# Mutating an antibody Fv against a clostridial metallopeptidase family protein

The target is a metallopeptidase family protein from Clostridia: MSVISIERFGDILDELAQELPGEFYDELNLGVCLEPSPKLHPQARGNDLYILGEYSCSSMGRGVVIYYGSFERLFGDLSEDGLKDEIRKTLRHEFRHHMEGRAGERGLEIEDENNLKGYLNS

The starting Fv, numbered sequentially along each chain: VH: DVQLVESGGGLVQPGGSRKLSCAASGFTFSKDKMHWVRQAPEMGLEWVAYITGSGFVIYYGDTVKGRFTISRDNPKNTLFLQMTSLRSEDTAMYYCARASIDKDKDNELDFYWGQGTSVTVSS VL: NIMLTQSPSSLAVSAGERVTMSCKSTQSLFDAYYNLNLLAWYQQKPGQSPKLLIYWASNRASGVPDRFTGSGSGTDFTLTINSVQPEDLAVYYCHQLSYPDTFGGGTKLEIK

Co-folded model of the target and the binder:
Amino acid sequence: MSVISIERFGDILDELAQELPGEFYDELNLGVCLEPSPKLHPQARGNDLYILGEYSCSSMGRGVVIYYGSFERLFGDLSEDGLKDEIRKTLRHEFRHHMEGRAGERGLEIEDENNLKGYLNS
Amino acid sequence: DVQLVESGGGLVQPGGSRKLSCAASGFTFSKDKMHWVRQAPEMGLEWVAYITGSGFVIYYGDTVKGRFTISRDNPKNTLFLQMTSLRSEDTAMYYCARASIDKDKDNELDFYWGQGTSVTVSS
Amino acid sequence: NIMLTQSPSSLAVSAGERVTMSCKSTQSLFDAYYNLNLLAWYQQKPGQSPKLLIYWASNRASGVPDRFTGSGSGTDFTLTINSVQPEDLAVYYCHQLSYPDTFGGGTKLEIK
């Protein structure tokens, strides 16, 4: 029943970030940023559609954001190993956005849009 | 003996750039989270940036995000702060700090400040 | 982000007097995973870099005199100097280490 602390979450995130090849961090000057706060999706109908991670590409640079608070809200009942698997999936999803963004591809953006449509029509 | 020695400060014009360095010794640098903290003249302490031991998880304060880049070279025991688009409000003493929880030492706080390096942004 | 509020902002006392100062956090600093309050106290004497006094709310750092005592838990923390010495002239900062780190605004101690 215990929710993992943000400090322990950060340690897990750092471990998972080390699993990725070094070249994935090319052009990622903002790195992987851990945010304490949850982020509710703007189109959520309740407290049930949270953003777990984001890839950003702006005038400030490129970065991956991981929202600890969103994991706390959605996955607070998971074991540490289960939570680690969810963080890994999220982190790798955002890096795929990074890799596709550098190549000019939109595959994951289209997939995310289709998943949102499914949510809204359910 | 733990030492953190900052360098690279000085006078710079607004809009300019400066790269600060922090040479670390006396501990296992690659295990520790590292920080930059600054103190404007006659002001309190402001956290600037933070980087994990691996160098992959990073945090920037809102006032510097997009303009400053923290990095580390673990083989060379060196922490960096690359500053760009400098403004007069970036004028401060910049400290390199080691502040992390060491699980291998009964959860002790591994904490040291460097002596600081002064950055003055003035036209 | 967790905000720390220190009070008073300044005070002046005579040598030998007992001093207390407060640090209050907008969120609990108790971390159940580590079983620790992630709060530290620093002393910054004029012209010097900050020096660690107290870590985990109550543990005295190496070389810190017995007159310095940290206490409190959760959101309310206190630094006490039981018999202030002239060399204790400084600004005292609290620092929370529950990601992301923040500092209090400081308490300036002057000796009359």

All structures and binding effects here are computed predictions, not experimental measurements.

## Trial 1

Changing D to L at position 31 of the light chain is predicted to weaken binding sharply. The aspartate, in CDR-L1, forms a hydrogen bond with target S5. The mutant cannot be placed reliably on the target, so its contacts are unknown, but a bulky hydrophobic group may be a poor match for this polar site. The starting design remains the running best.

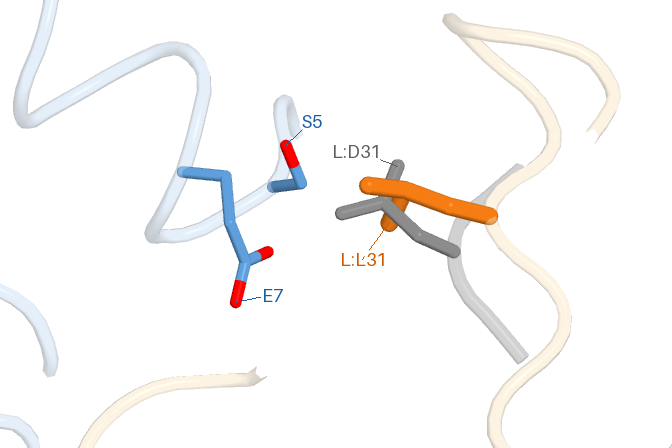
Light D to L at position 31 near target S5 and E7, with the old side chain gray, the new one orange and target residues blue. Dashes in these pictures mark polar contacts in a single prediction; the description keeps to bonds found in a majority of the models.

## Trial 2

With T to D at heavy position 52, in CDR-H2, the modelled interface deteriorates severely. The threonine rests against target D14 and hydrogen bonds to it. No dependable complex emerges for the mutant, plausibly because two neighboring carboxylates repel each other. Threonine stays.

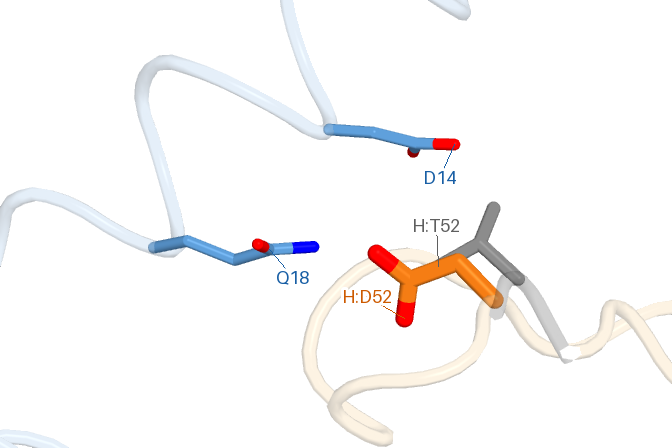
Heavy T to D at position 52, with target D14 and Q18.

## Trial 3

The mutation L to A at light position 38 is predicted to diminish binding. This CDR-L1 leucine only grazes target E7, and alanine makes no lasting contact. Light Y33 also loses its hydrogen bond to target R8, and light Y34 its packing against target E7, although heavy I58 gains a backbone hydrogen bond with target L34. The leucine may therefore matter mainly as a support for its own loop, and it is retained.

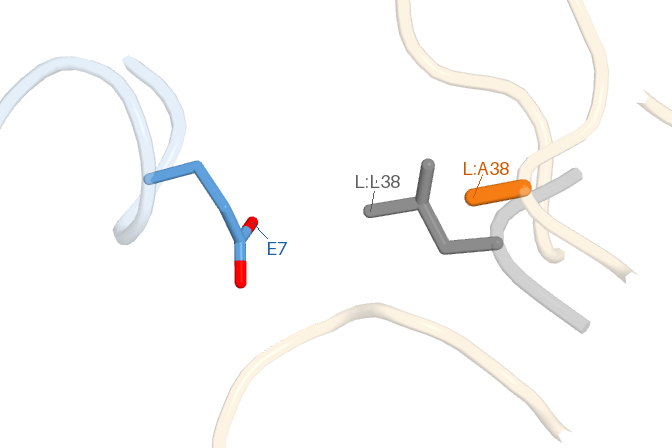
Light L to A at position 38, with target E7.

## Trial 4

Changing P to F at light position 100, in CDR-L3, is predicted to weaken binding. Both residues lie against target P36. Light Y99 gains packing with target Y68, and the backbone bond between heavy I58 and target L34 appears again, but light Y33 and Y34 lose the same contacts as in trial 3. A large ring in place of rigid proline may shift how the light chain sits. The mutation is discarded.

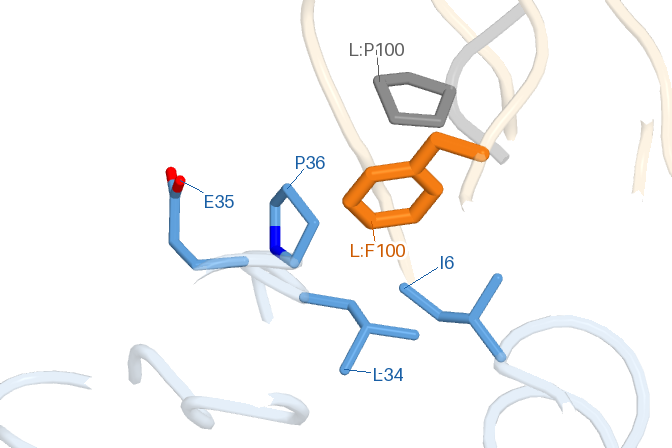
Light P to F at position 100, with target I6, L34, E35 and P36.

## Trial 5

The mutation Y to L at light position 33 is predicted to diminish binding greatly. This CDR-L1 tyrosine both packs against target R8 and hydrogen bonds to it. The mutant's placement is too uncertain to interpret, but leucine offers neither a flat ring to lie along an arginine nor a hydroxyl, which could explain the loss. The running best is unchanged.

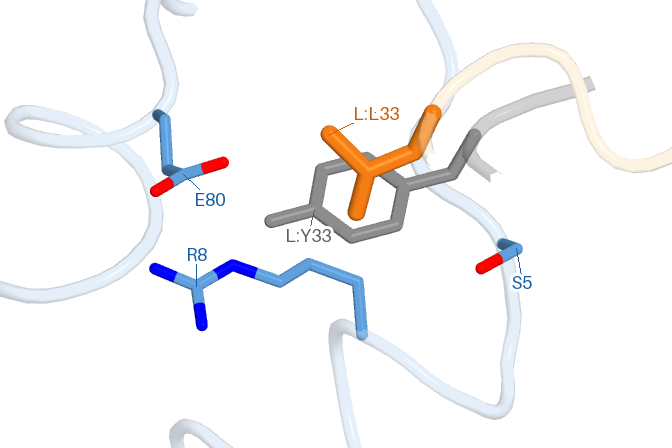
Light Y to L at position 33, with target S5, R8 and E80.

## Trial 6

After Y to K at light position 99, the modelled interface deteriorates markedly. The CDR-L3 tyrosine covers target I6 and L34 and hydrogen bonds to the backbone of the latter. Lysine keeps the I6 contact and forms a salt bridge with target E72, while heavy I58 gains its backbone bond with target L34. These additions apparently cannot replace a ring that spans two hydrophobic residues and anchors its hydroxyl. Tyrosine is kept.

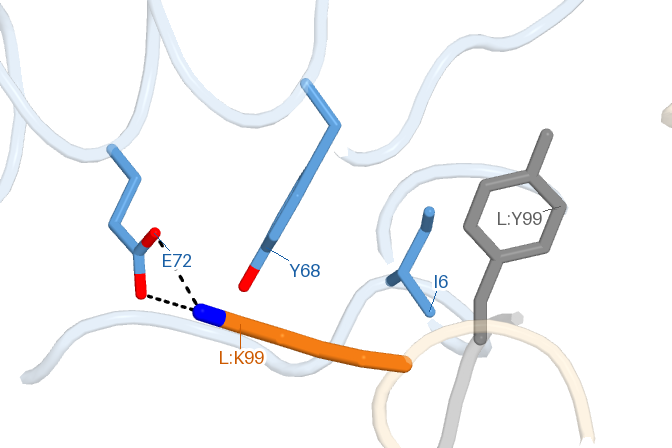
Light Y to K at position 99, with the old binder laid onto the new pose and target I6, Y68 and E72 drawn.

## Trial 7

Changing D to S at light position 31 leaves predicted binding about the same. The hydrogen bond to target S5 disappears, serine finds no steady partner, and heavy K33 loses its salt bridge with target E7. The S5 bond thus seems dispensable, which suggests that the penalty in trial 1 comes from leucine's bulk or hydrophobicity. The starting design is still the running best.

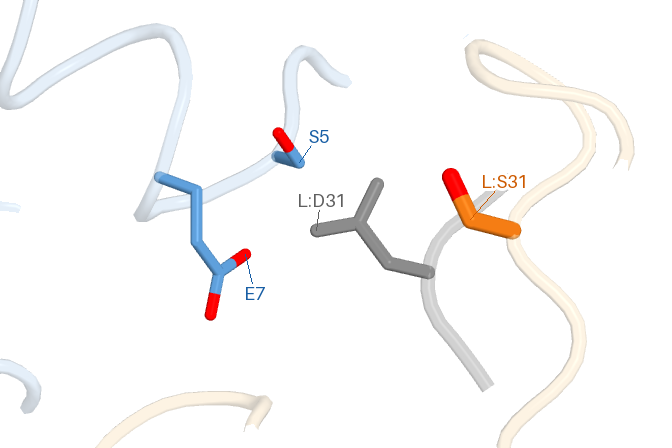
Light D to S at position 31, with target S5 and E7.

## Trial 8

The mutation V to T at heavy position 57, in CDR-H2, is predicted to strengthen binding. Threonine has nearly the shape of valine and preserves its packing against target L13, D14 and V32, while adding a hydrogen bond to D14. That combination probably suits a site that is partly hydrophobic and partly acidic.

Elsewhere, heavy I58 now meets target C33 and light Y34 meets target R8. Heavy K33 loses its salt bridges with target E7 and D11, and light P100 leaves target P36, so those contacts appear not to be essential. This mutant becomes the running best.

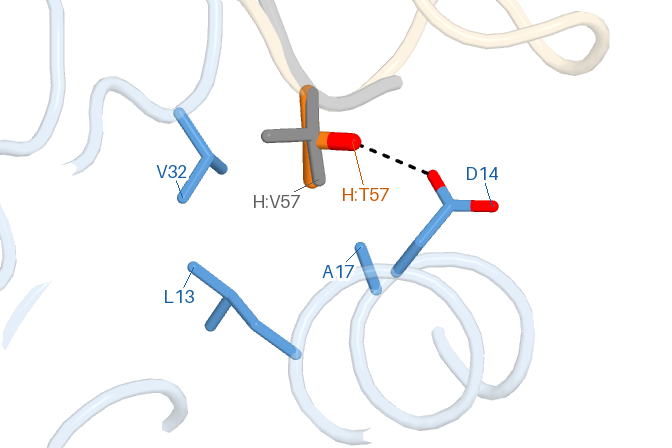
Heavy V to T at position 57, with target L13, D14, A17 and V32.

## Trial 9

Changing Y to T at heavy position 59 is predicted to weaken binding greatly. In the running best this CDR-H2 tyrosine packs against target L34, which the shorter threonine scarcely reaches. Heavy T57 also loses its packing with target L13 and V32, suggesting that the ring helps seat the loop. Heavy K33 regains its salt bridge with target D11 and light Y99 its packing with target L34, but these do not compensate. The mutation is dropped.

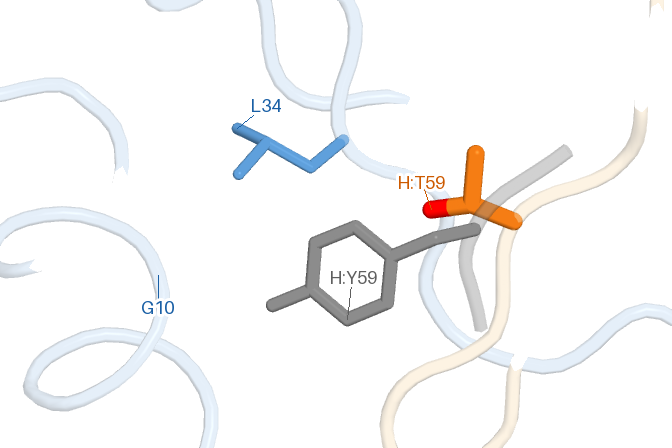
Heavy Y to T at position 59, with target G10 and L34.

## Trial 10

With F to L at heavy position 56 and Y to L at light position 33 together, the modelled interface deteriorates severely. Heavy F56, in CDR-H2, contacts target A17, Q18 and Y25 and shares a backbone hydrogen bond with target V32, while light Y33 holds target R8. The double mutant yields no trustworthy arrangement. Trial 5 suggests that the light mutation could account for this alone, so little is learned about the heavy one. Neither is carried forward from this trial.

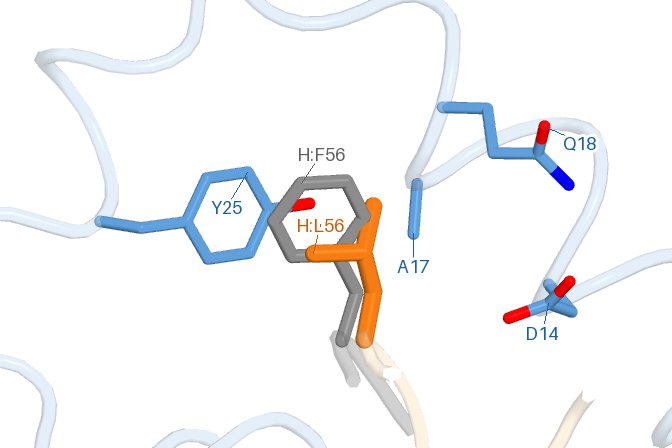
Heavy F to L at position 56, with target D14, A17, Q18 and Y25.

## Trial 11

The CDR-H2 mutation I to M at heavy position 58 is predicted to boost binding. Isoleucine touches target C33 and makes a backbone hydrogen bond with target V32. Methionine lies against target L30 and G31 instead, and its backbone bonds with both target V32 and L34. Light Y99 also recovers its packing against target L34.

The longer, unbranched side chain may let the loop settle along the target's strand. The extra backbone bond is unlikely to be the whole explanation, since it also appears in trials 3, 4 and 6. Heavy M58 joins T57 in the running best.

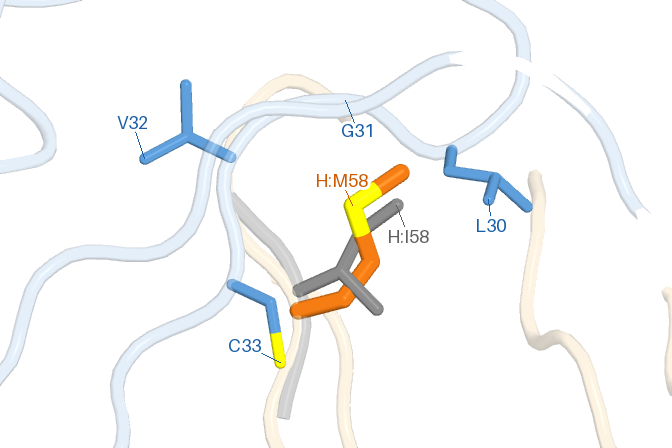
Heavy I to M at position 58, with target L30, G31, V32 and C33.

## Trial 12

On its own, F to L at heavy position 56 leaves predicted binding essentially unchanged. Leucine reproduces the packing against target A17, Q18 and Y25 and keeps the backbone bond with target V32. This patch seems to accept a sizable hydrophobic side chain without requiring a ring, which further implicates the light mutation in trial 10. The running best keeps phenylalanine.

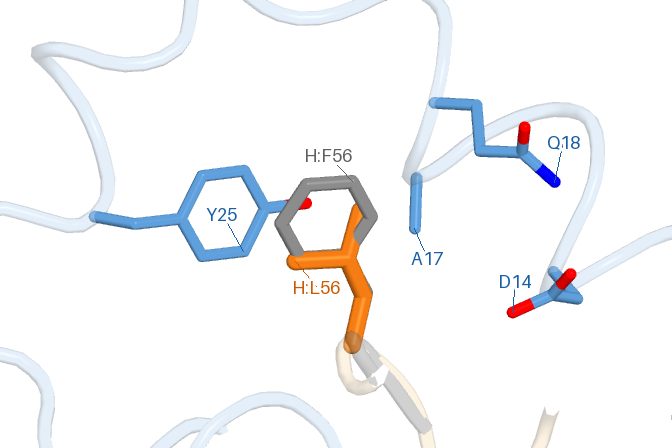
Heavy F to L at position 56, with target D14, A17, Q18 and Y25.

## Trial 13

Combining S to Y at heavy position 54 with F to S at heavy position 56 is predicted to diminish binding drastically. In CDR-H2, S54 hydrogen bonds to target D14 and touches target Q18, beside the patch that F56 covers. The mutant has no reliable bound structure. Tyrosine may crowd the target helix, or serine may leave that patch uncovered, but neither mutation is tested alone. Both are rejected.

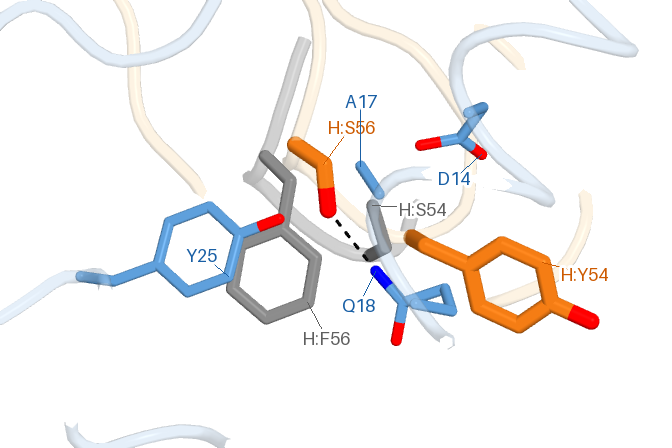
Heavy S to Y at position 54 and F to S at position 56, with target D14, A17, Q18 and Y25.

## Trial 14

With T to K at heavy position 52 and F to L at heavy position 56, the modelled interface improves. Lysine gives up threonine's hydrogen bond to target D14, but still packs against that residue and reaches target D11 to form a salt bridge. Leucine preserves the contacts of phenylalanine, and heavy Y59 gains a hydrogen bond to the backbone of target G10.

Because leucine alone is neutral in the same background in trial 12, lysine is the likely source of the gain. Charge offers a consistent reading of trial 2 as well: this acidic helix face appears to welcome a positive side chain and repel a negative one. Both mutations are kept.

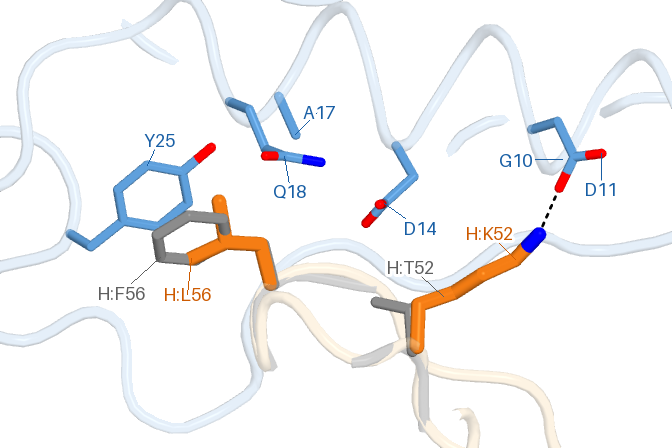
Heavy T to K at position 52 and F to L at position 56, with target G10, D11, D14, A17, Q18 and Y25.

## The final design

The best design overall carries heavy K52, L56, T57 and M58, all in CDR-H2, and is predicted to bind far more strongly than the starting Fv. Its interface is modelled with confidence.

Its sequence is: VH: DVQLVESGGGLVQPGGSRKLSCAASGFTFSKDKMHWVRQAPEMGLEWVAYIKGSGLTMYYGDTVKGRFTISRDNPKNTLFLQMTSLRSEDTAMYYCARASIDKDKDNELDFYWGQGTSVTVSS VL: NIMLTQSPSSLAVSAGERVTMSCKSTQSLFDAYYNLNLLAWYQQKPGQSPKLLIYWASNRASGVPDRFTGSGSGTDFTLTINSVQPEDLAVYYCHQLSYPDTFGGGTKLEIK

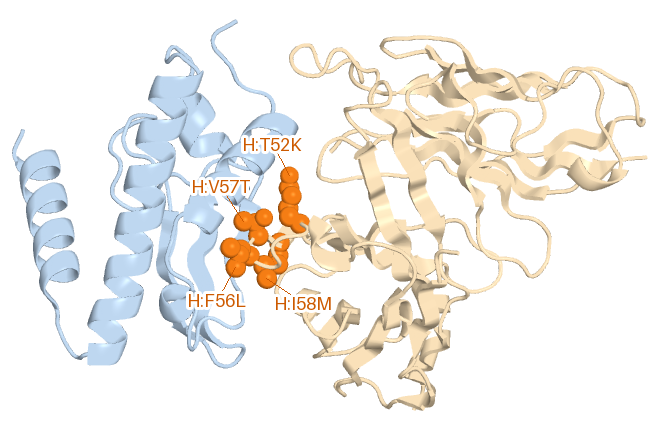
The final complex, with the target pale blue, the binder pale orange and side chains that differ from the start as orange spheres.

## What this target wants from a binder

The predictions favor a CDR-H2 that engages both the target's acidic helix and its strand from V32 to L34. Toward the helix, they favor a positive side chain at heavy 52 for target D11, small hydroxyl residues at heavy 54 and 57 for target D14, and leucine or phenylalanine at heavy 56. Along the strand, they favor backbone pairing, a flexible methionine at heavy 58 and tyrosine at heavy 59. Heavy framework residues Y60, K65 and T69 also contact target C33, E35 and L30, respectively, though their importance is untested.

In the light chain, the predictions favor tyrosines at 33 and 99, which combine packing with hydrogen bonding at target R8 and L34, respectively. Light L38 and P100 seem to support this arrangement, and light 31 accepts either aspartate or serine.

The models disfavor a negative charge at heavy 52, leucine at light 31, and enlarging heavy 54 while shrinking heavy 56. They also argue against giving up the tyrosine at heavy 59, light 33 or light 99, even where a new salt bridge is gained in exchange.